Editing a nanobody against a RelE/ParE family toxin

A phenylalanine on a strand, set beside helices that mix hydrophobic and charged side chains, marks the site studied here. It belongs to a type II toxin-antitoxin system RelE/ParE family toxin from Eubacteriales. All structures are predicted, and every verdict on binding is computed from them rather than measured.

Target sequence: MYDISFFKDKNGKSPVLEYINKLEEKSSNDKRARVKLDKINKSFQLLREKGTTIGAPIIRNLEKNIYKIRVLDSRFFFLREGNTFVMISHFIKNTQKTPEKEKNIARKRWREFYDNISDK

Starting nanobody: EVQLVESGGGLVQPGGSLRLSCAASGFTRRINQWAWFRQAPGKEREGVSGIITFGGITYYADSVKGRFTISSDNAKNTVYLQMNSLRPEDTAVYYCARTDRLRGYPLDEEEYEYWGKGTLVTVSS

Structure prediction before any mutation:
Amino acid sequence: MYDISFFKDKNGKSPVLEYINKLEEKSSNDKRARVKLDKINKSFQLLREKGTTIGAPIIRNLEKNIYKIRVLDSRFFFLREGNTFVMISHFIKNTQKTPEKEKNIARKRWREFYDNISDK
Amino acid sequence: EVQLVESGGGLVQPGGSLRLSCAASGFTRRINQWAWFRQAPGKEREGVSGIITFGGITYYADSVKGRFTISSDNAKNTVYLQMNSLRPEDTAVYYCARTDRLRGYPLDEEEYEYWGKGTLVTVSS
């Protein structure tokens, strides 16, 4: 079984957790937010159980150790570090292709994650 | 009003097992973050295990990994800590903590708003 952790930026904020918190706040008054939140919950559980062997179309490798998991219209980039998946970004997909902007955000956070480890 | 009540502490021999429970009342959020902390006499309080009730995500201090198991029952608003292969160094007051906002690393005590009063675990031959 795999571990999941959450990237924190230099301000101590986790972009993925901030998104999850916002969905939870909406879910008390919005059934669609509640359904999406429940599906994200189950997808993270499955990721812990199966890892990246879940495969396409749910999980795709972007490059190196960076992966993307899809849940409805939500996409989560994560990196694999040993037995841990580190959630680094999310976005809402409104086109067939992943926007280059979102890939670049994931690459930047990948570099930040490894820079923080090196400094320690 | 929010309350956390721990139970299940006691005296046990080395190699023994205990199961701690922490029941919460007054909370309305479905997604939350729990942790168990412990404080031995003369030591700083330390994180033991944590759970985010989203994704079944669990965390363990290295000193307890493989021996302790955290779990939750959202329907009962309760978190559990199964402690196996207990050692004398596990002797401490164990505290349950909770927050209704996901905060990332669940073993940081500053992330928690609500705390129980603690339950004593003594591991002694």

Edits always refer to the nanobody. Each mutant is made from and compared with the current lead, initially the starting design, and its edits carry forward only if it becomes the lead.

Problem. In CDR2, Phe54 lies against the target's Ile20, Leu37, Ile40, Asn41 and Phe44, while Arg101 in CDR3 forms a salt bridge with target Glu25. What does F54Q/R101Y do?

Solution. Computed binding goes down sharply, and the nanobody cannot be placed reliably. A polar amide probably suits the hydrophobic patch poorly, and tyrosine lacks arginine's charge, but the two effects cannot be separated.

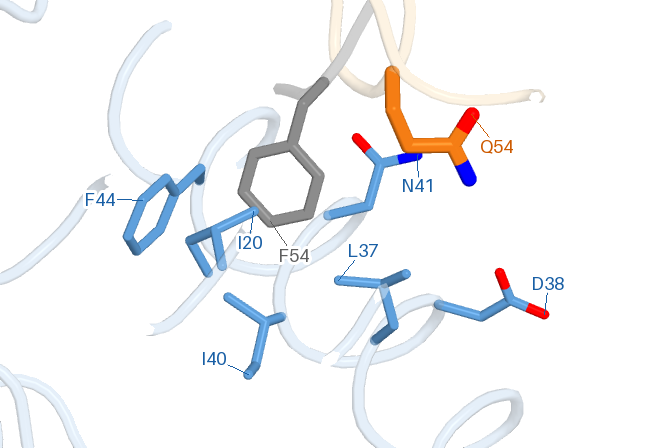
F54Q laid onto the earlier pose near target Ile20, Leu37, Ile40 and Phe44, with the old side chain gray, the new one orange and target residues blue. Only one of the repeated predictions is pictured each time, with dashes for its possible hydrogen bonds; the discussion ignores those that don't recur across predictions.

Problem. Ile31 in CDR1 rests on the target's Glu24 and Leu37. How does I31V fare?

Solution. Predicted binding is essentially unchanged, and the lead stays. Valine reaches the same residues, so isoleucine's extra carbon seems dispensable.

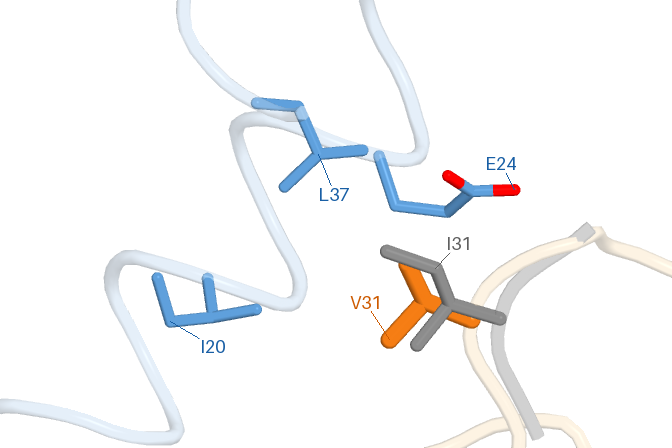
I31V beside target Ile20, Glu24 and Leu37.

Problem. In CDR3, Leu102 contacts target Leu17 and Ile20, and its backbone hydrogen-bonds to target Asn21. The nanobody's Gly104 grazes target Lys8 and Leu17. What follows from L102F/G104D?

Solution. This mutant is a poorer predicted binder, with no dependable pose. The larger ring may fit badly, or aspartate may disturb a loop shaped around glycine.

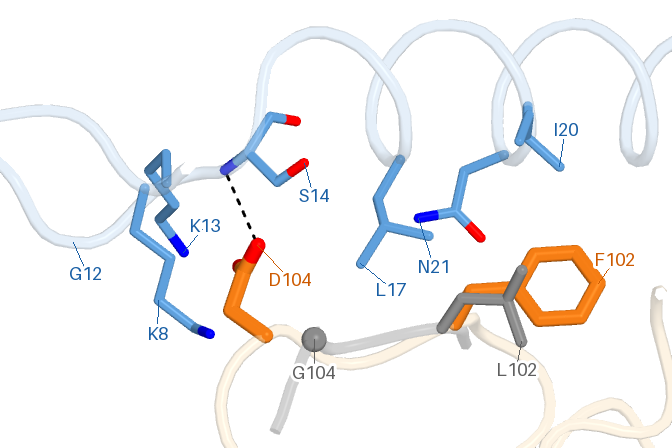
L102F/G104D near target Lys8, Leu17, Ile20 and Asn21.

Problem. Arg30 in CDR1 makes a backbone hydrogen bond to target Glu24 and a salt bridge to target Asp38. The backbone of Gly55 in CDR2 bonds to target Asn41. What about R30G/G55W?

Solution. The modelled interaction gets much weaker, and its geometry is uncertain. Losing the charge pair and forcing a large ring into a close backbone approach are both plausible causes.

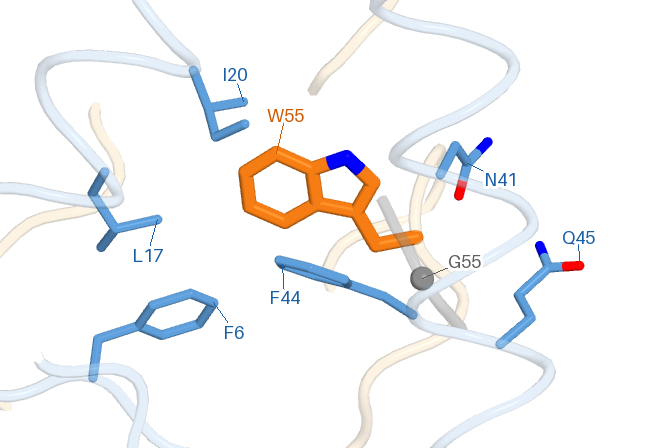
G55W laid onto the earlier pose near target Asn41, Phe44 and Gln45.

Problem. The nanobody's Phe54 ring spans target Ile20, Leu37, Ile40, Asn41 and Phe44. What happens with F54I alone?

Solution. Computed binding goes up greatly, and this mutant becomes the current lead. Ile54 covers a smaller area, at target Ile40 and Asn41. Elsewhere in the nanobody, Gly55 gains a backbone hydrogen bond to target Arg48, while Arg29 loses its salt bridge to target Glu24. A smaller side chain that remains hydrophobic may let the loop seat better.

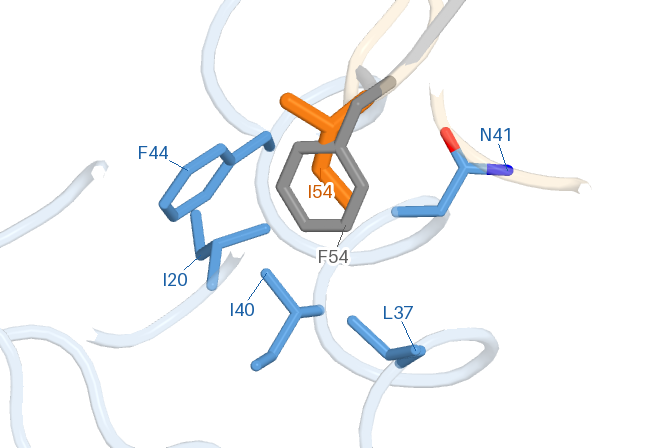
F54I among target Ile20, Leu37, Ile40, Asn41 and Phe44.

Problem. Glu113 in CDR3 has no lasting contact with the target. What is the effect of E113D?

Solution. The modelled interaction holds level, so the edit is not kept. Aspartate retains the charge and also stays clear of the target. The nanobody's Tyr105 picks up a contact with target Gly12, without evident benefit.

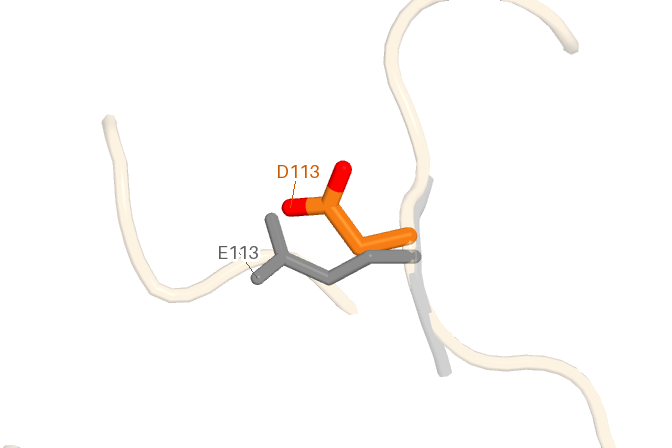
E113D, with no target residue near enough to draw.

Problem. In CDR2, the Gly56 backbone hydrogen-bonds to target Arg48, and Ile57 sits against Ile4 and Phe6 of the target's strand. How does G56Q/I57W compare?

Solution. It is a far poorer predicted binder and has no reliable placement. Both edits add bulk, which may crowd the loop away from the target.

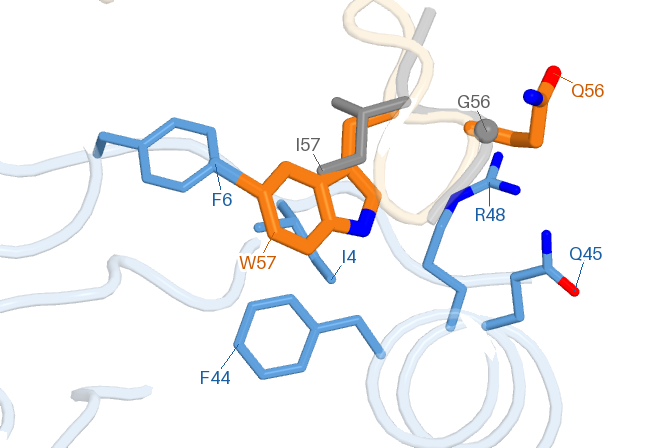
G56Q/I57W near target Ile4, Phe6 and Arg48.

Problem. The nanobody's Arg30 holds target Glu24 through its backbone and target Asp38 through its charge. What does R30S do?

Solution. Computed binding goes down. Serine keeps the backbone bond and adds a hydrogen bond to target Glu24, and the nanobody's Gly104 backbone now bonds to target Lys8. These apparently fail to make up for the lost salt bridge.

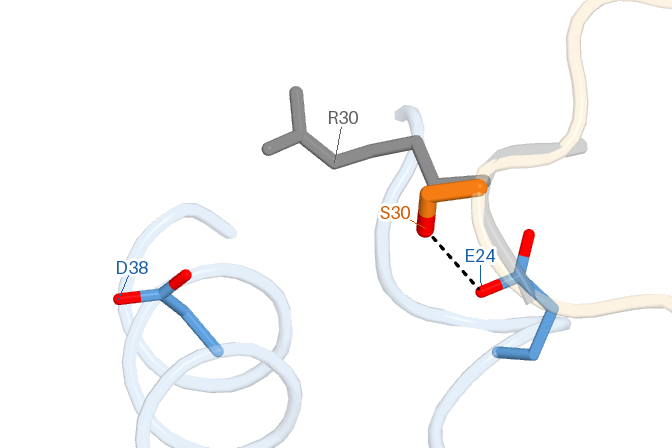
R30S with target Glu24 and Asp38.

Problem. In the current lead, Leu102 lies against target Leu17, Ile20 and Asn21, with a backbone bond to the last, and Gly104 skims target Lys8 and Leu17. What comes of L102M/G104L?

Solution. The modelled interaction becomes far weaker. Met102 preserves the old contacts, and Leu104 presses against target Lys8, Lys13, Ser14 and Leu17, so the contacts do not explain the drop. The loop may need glycine's flexibility.

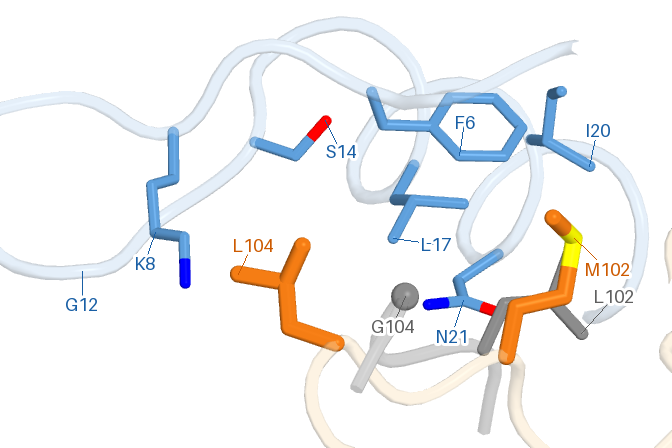
L102M/G104L near target Lys8, Ser14, Leu17, Ile20 and Asn21.

Problem. The nanobody's Arg101 now forms salt bridges with target Glu18 and Glu25 and leans on target Asn21. Its Arg103 makes a backbone hydrogen bond to target Lys8. How does R101D/R103H fare?

Solution. The result is a poorer predicted binder. Those bonds disappear, leaving Asp101 just brushing target Asn21 and His103 just brushing target Leu17. An acid facing glutamates is probably unfavorable, though the histidine may also contribute.

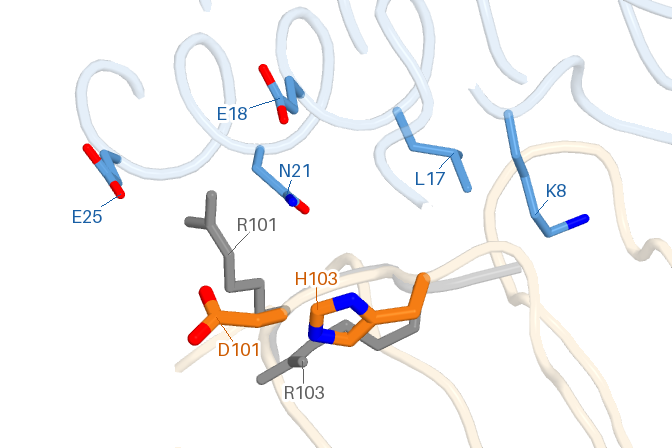
R101D/R103H near target Lys8, Glu18, Asn21 and Glu25.

Problem. Thr53 in CDR2 makes only glancing contact with target Asn41. What happens with T53S?

Solution. Predicted binding falls. Serine makes the same faint contact, so the interface offers no explanation. Threonine's methyl group may help shape the loop.

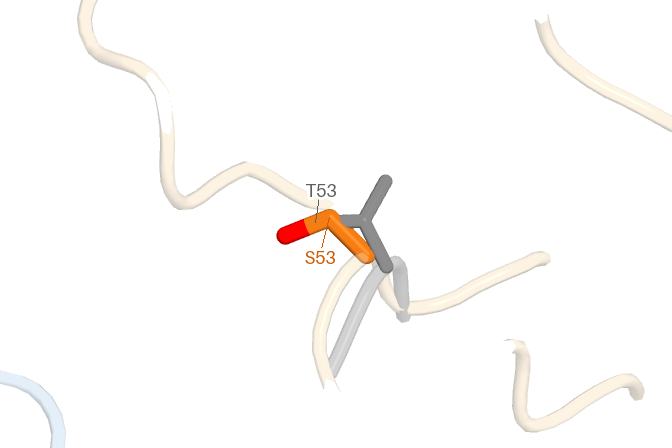
T53S, with no target residue close enough to show.

Problem. In CDR2, Ile52 only just reaches target Phe6, and Thr58 only just reaches target Arg48. What does I52L/T58P do?

Solution. The modelled interaction gets stronger, and both edits join F54I in the current lead. Leu52 settles against target Phe6, while Pro58 stays at the fringe of target Arg48. The nanobody also gains hydrogen bonds from Tyr59 to the target's Ile4 backbone and from its Gly104 backbone to target Lys8. Leucine's shape may fit the ring better, or proline may steady the loop; neither is tested alone.

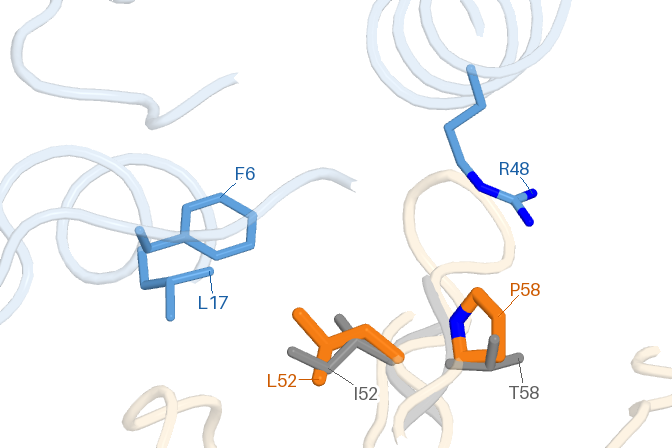
I52L/T58P with target Phe6, Leu17 and Arg48.

Problem. The nanobody's Arg30 engages target Glu24, Arg34 and Asp38, and its Leu52 meets target Phe6. What about R30F/L52E?

Solution. Computed binding drops steeply, and no trustworthy pose emerges. Phenylalanine cannot form the salt bridge, and glutamate brings a charge to an aromatic contact, so either could be responsible.

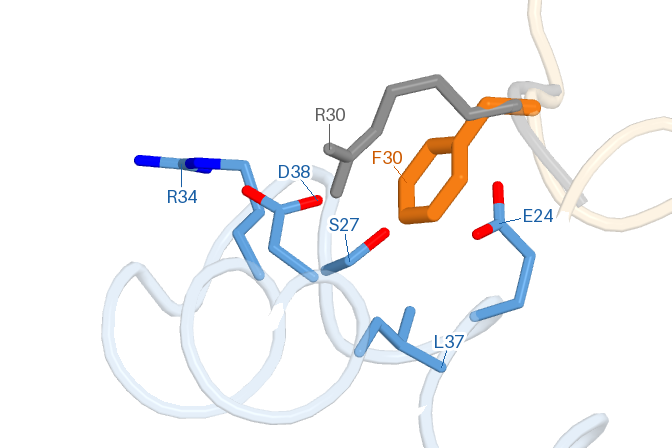
R30F laid onto the earlier pose near target Glu24, Arg34 and Asp38.

Problem. The nanobody's Gly55 backbone bonds to target Asn41 and Arg48, and its Arg101 pairs with target Glu18 and Glu25. How does G55T/R101L compare?

Solution. This is a much poorer predicted binder, whose position on the target is unresolved. Threonine may obstruct the close backbone approach, and leucine cannot pair with the glutamates.

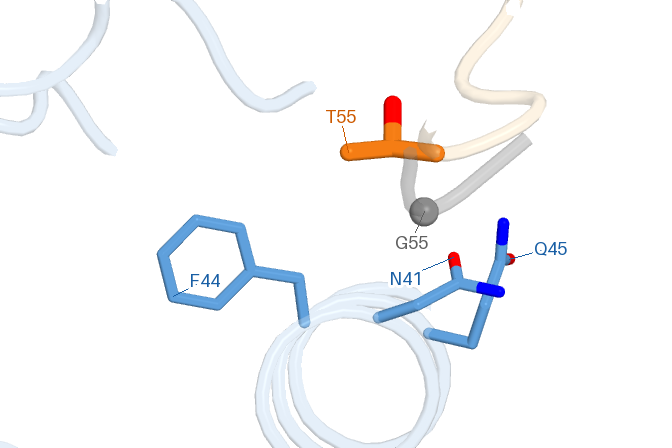
G55T beside target Asn41, Phe44 and Gln45.

Problem. In CDR3, Arg101 bridges target Glu18 and Glu25, while Arg103 now only grazes target Lys8 and Leu17. What follows from R101Y/R103Q?

Solution. The modelled interaction weakens. Tyr101 hydrogen-bonds to target Lys13, and Gln103 lies along target Lys13, Ser14 and Leu17, bonding to target Lys8 and Ser14. CDR1 gains hydrogen bonds too, but the nanobody's Ile54, Tyr59 and Leu102 lose their respective contacts with target Phe44, Ile4 and Leu17. The new contacts probably do not repay these losses and the missing salt bridges.

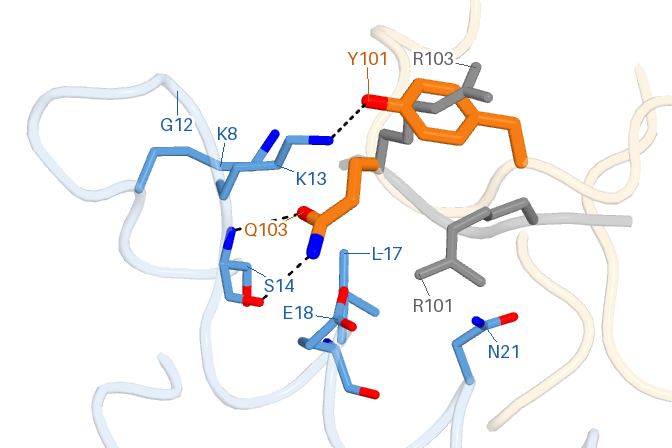
R101Y/R103Q near target Lys8, Lys13, Ser14, Leu17 and Glu18.

Problem. The nanobody's Ile57 rests on target Ile4 and Phe6, and its Leu102 touches target Leu17 and bonds through its backbone to target Asn21. What does I57L/L102W do?

Solution. Computed binding goes far down, with no settled pose. Tryptophan may be too large, which would fit the earlier mutant with phenylalanine there, but neither ring is tested alone.

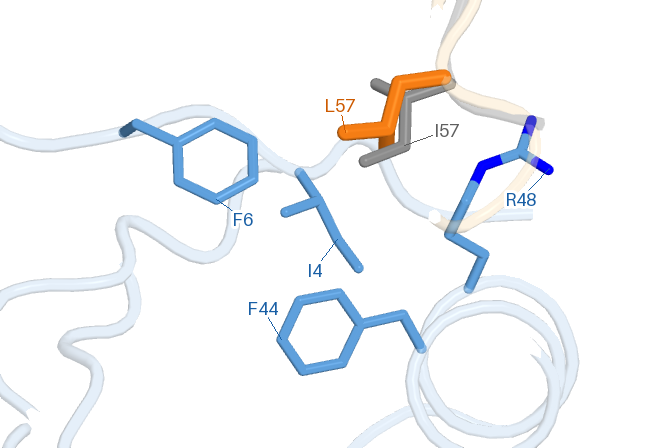
I57L near target Ile4, Phe6, Phe44 and Arg48.

Problem. Glu110 in CDR3 makes no persistent contact with the target. How does E110S fare?

Solution. Predicted binding stays about the same, and the lead is retained. Serine is likewise out of contact, which probably explains why the charge matters little.

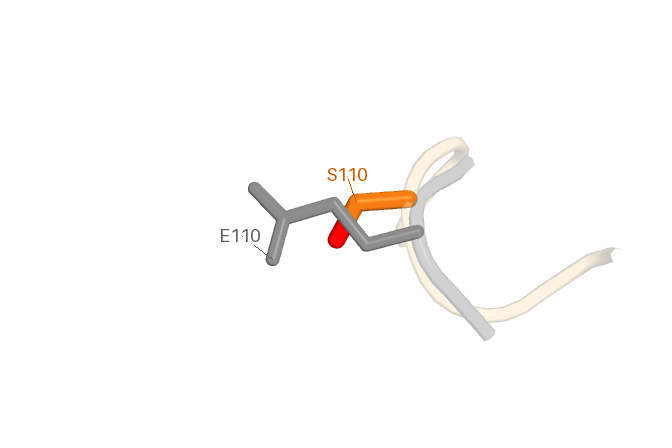
E110S, with no target residue within drawing range.

The best design carries I52L/F54I/T58P and is a far better predicted binder than the start, with a confidently modelled interface.

Final sequence: EVQLVESGGGLVQPGGSLRLSCAASGFTRRINQWAWFRQAPGKEREGVSGILTIGGIPYYADSVKGRFTISSDNAKNTVYLQMNSLRPEDTAVYYCARTDRLRGYPLDEEEYEYWGKGTLVTVSS

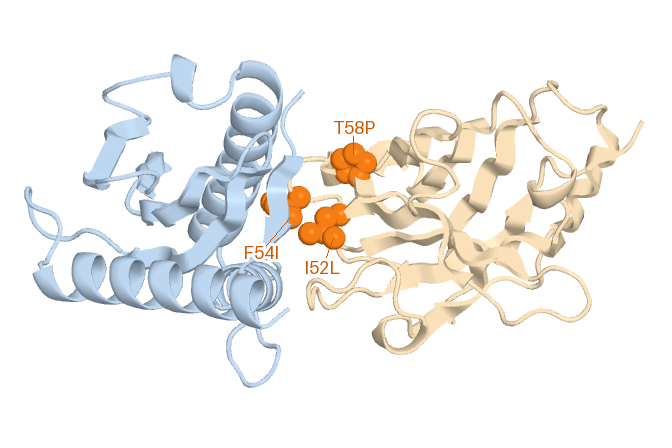
The whole final complex, with the target pale blue, the nanobody pale orange and the I52L/F54I/T58P side chains as orange spheres.

The predictions favor a compact, hydrophobic CDR2. Isoleucine at 54, against target Ile40, Asn41 and Phe44, is the clearest single gain. The nanobody's Leu52, introduced together with Pro58, joins Ile57 and Tyr59 along the target strand bearing Ile4 and Phe6. Glycines at 55 and 56 offer their backbones to target Asn41 and Arg48, and threonine is preferred to serine at 53.

In the other loops, the models favor arginine at 30 for target Asp38 and at 101 for target Glu18 and Glu25. They accept isoleucine or valine at 31, and suggest keeping leucine at 102 against target Leu17 and glycine at 104 beside target Lys8. The edits at 110 and 113 make little difference. Although much of the evidence comes from paired edits, the predictions argue against removing those arginines, enlarging the interface glycines, putting polar side chains at 52 or 54, or placing large rings at 57 or 102.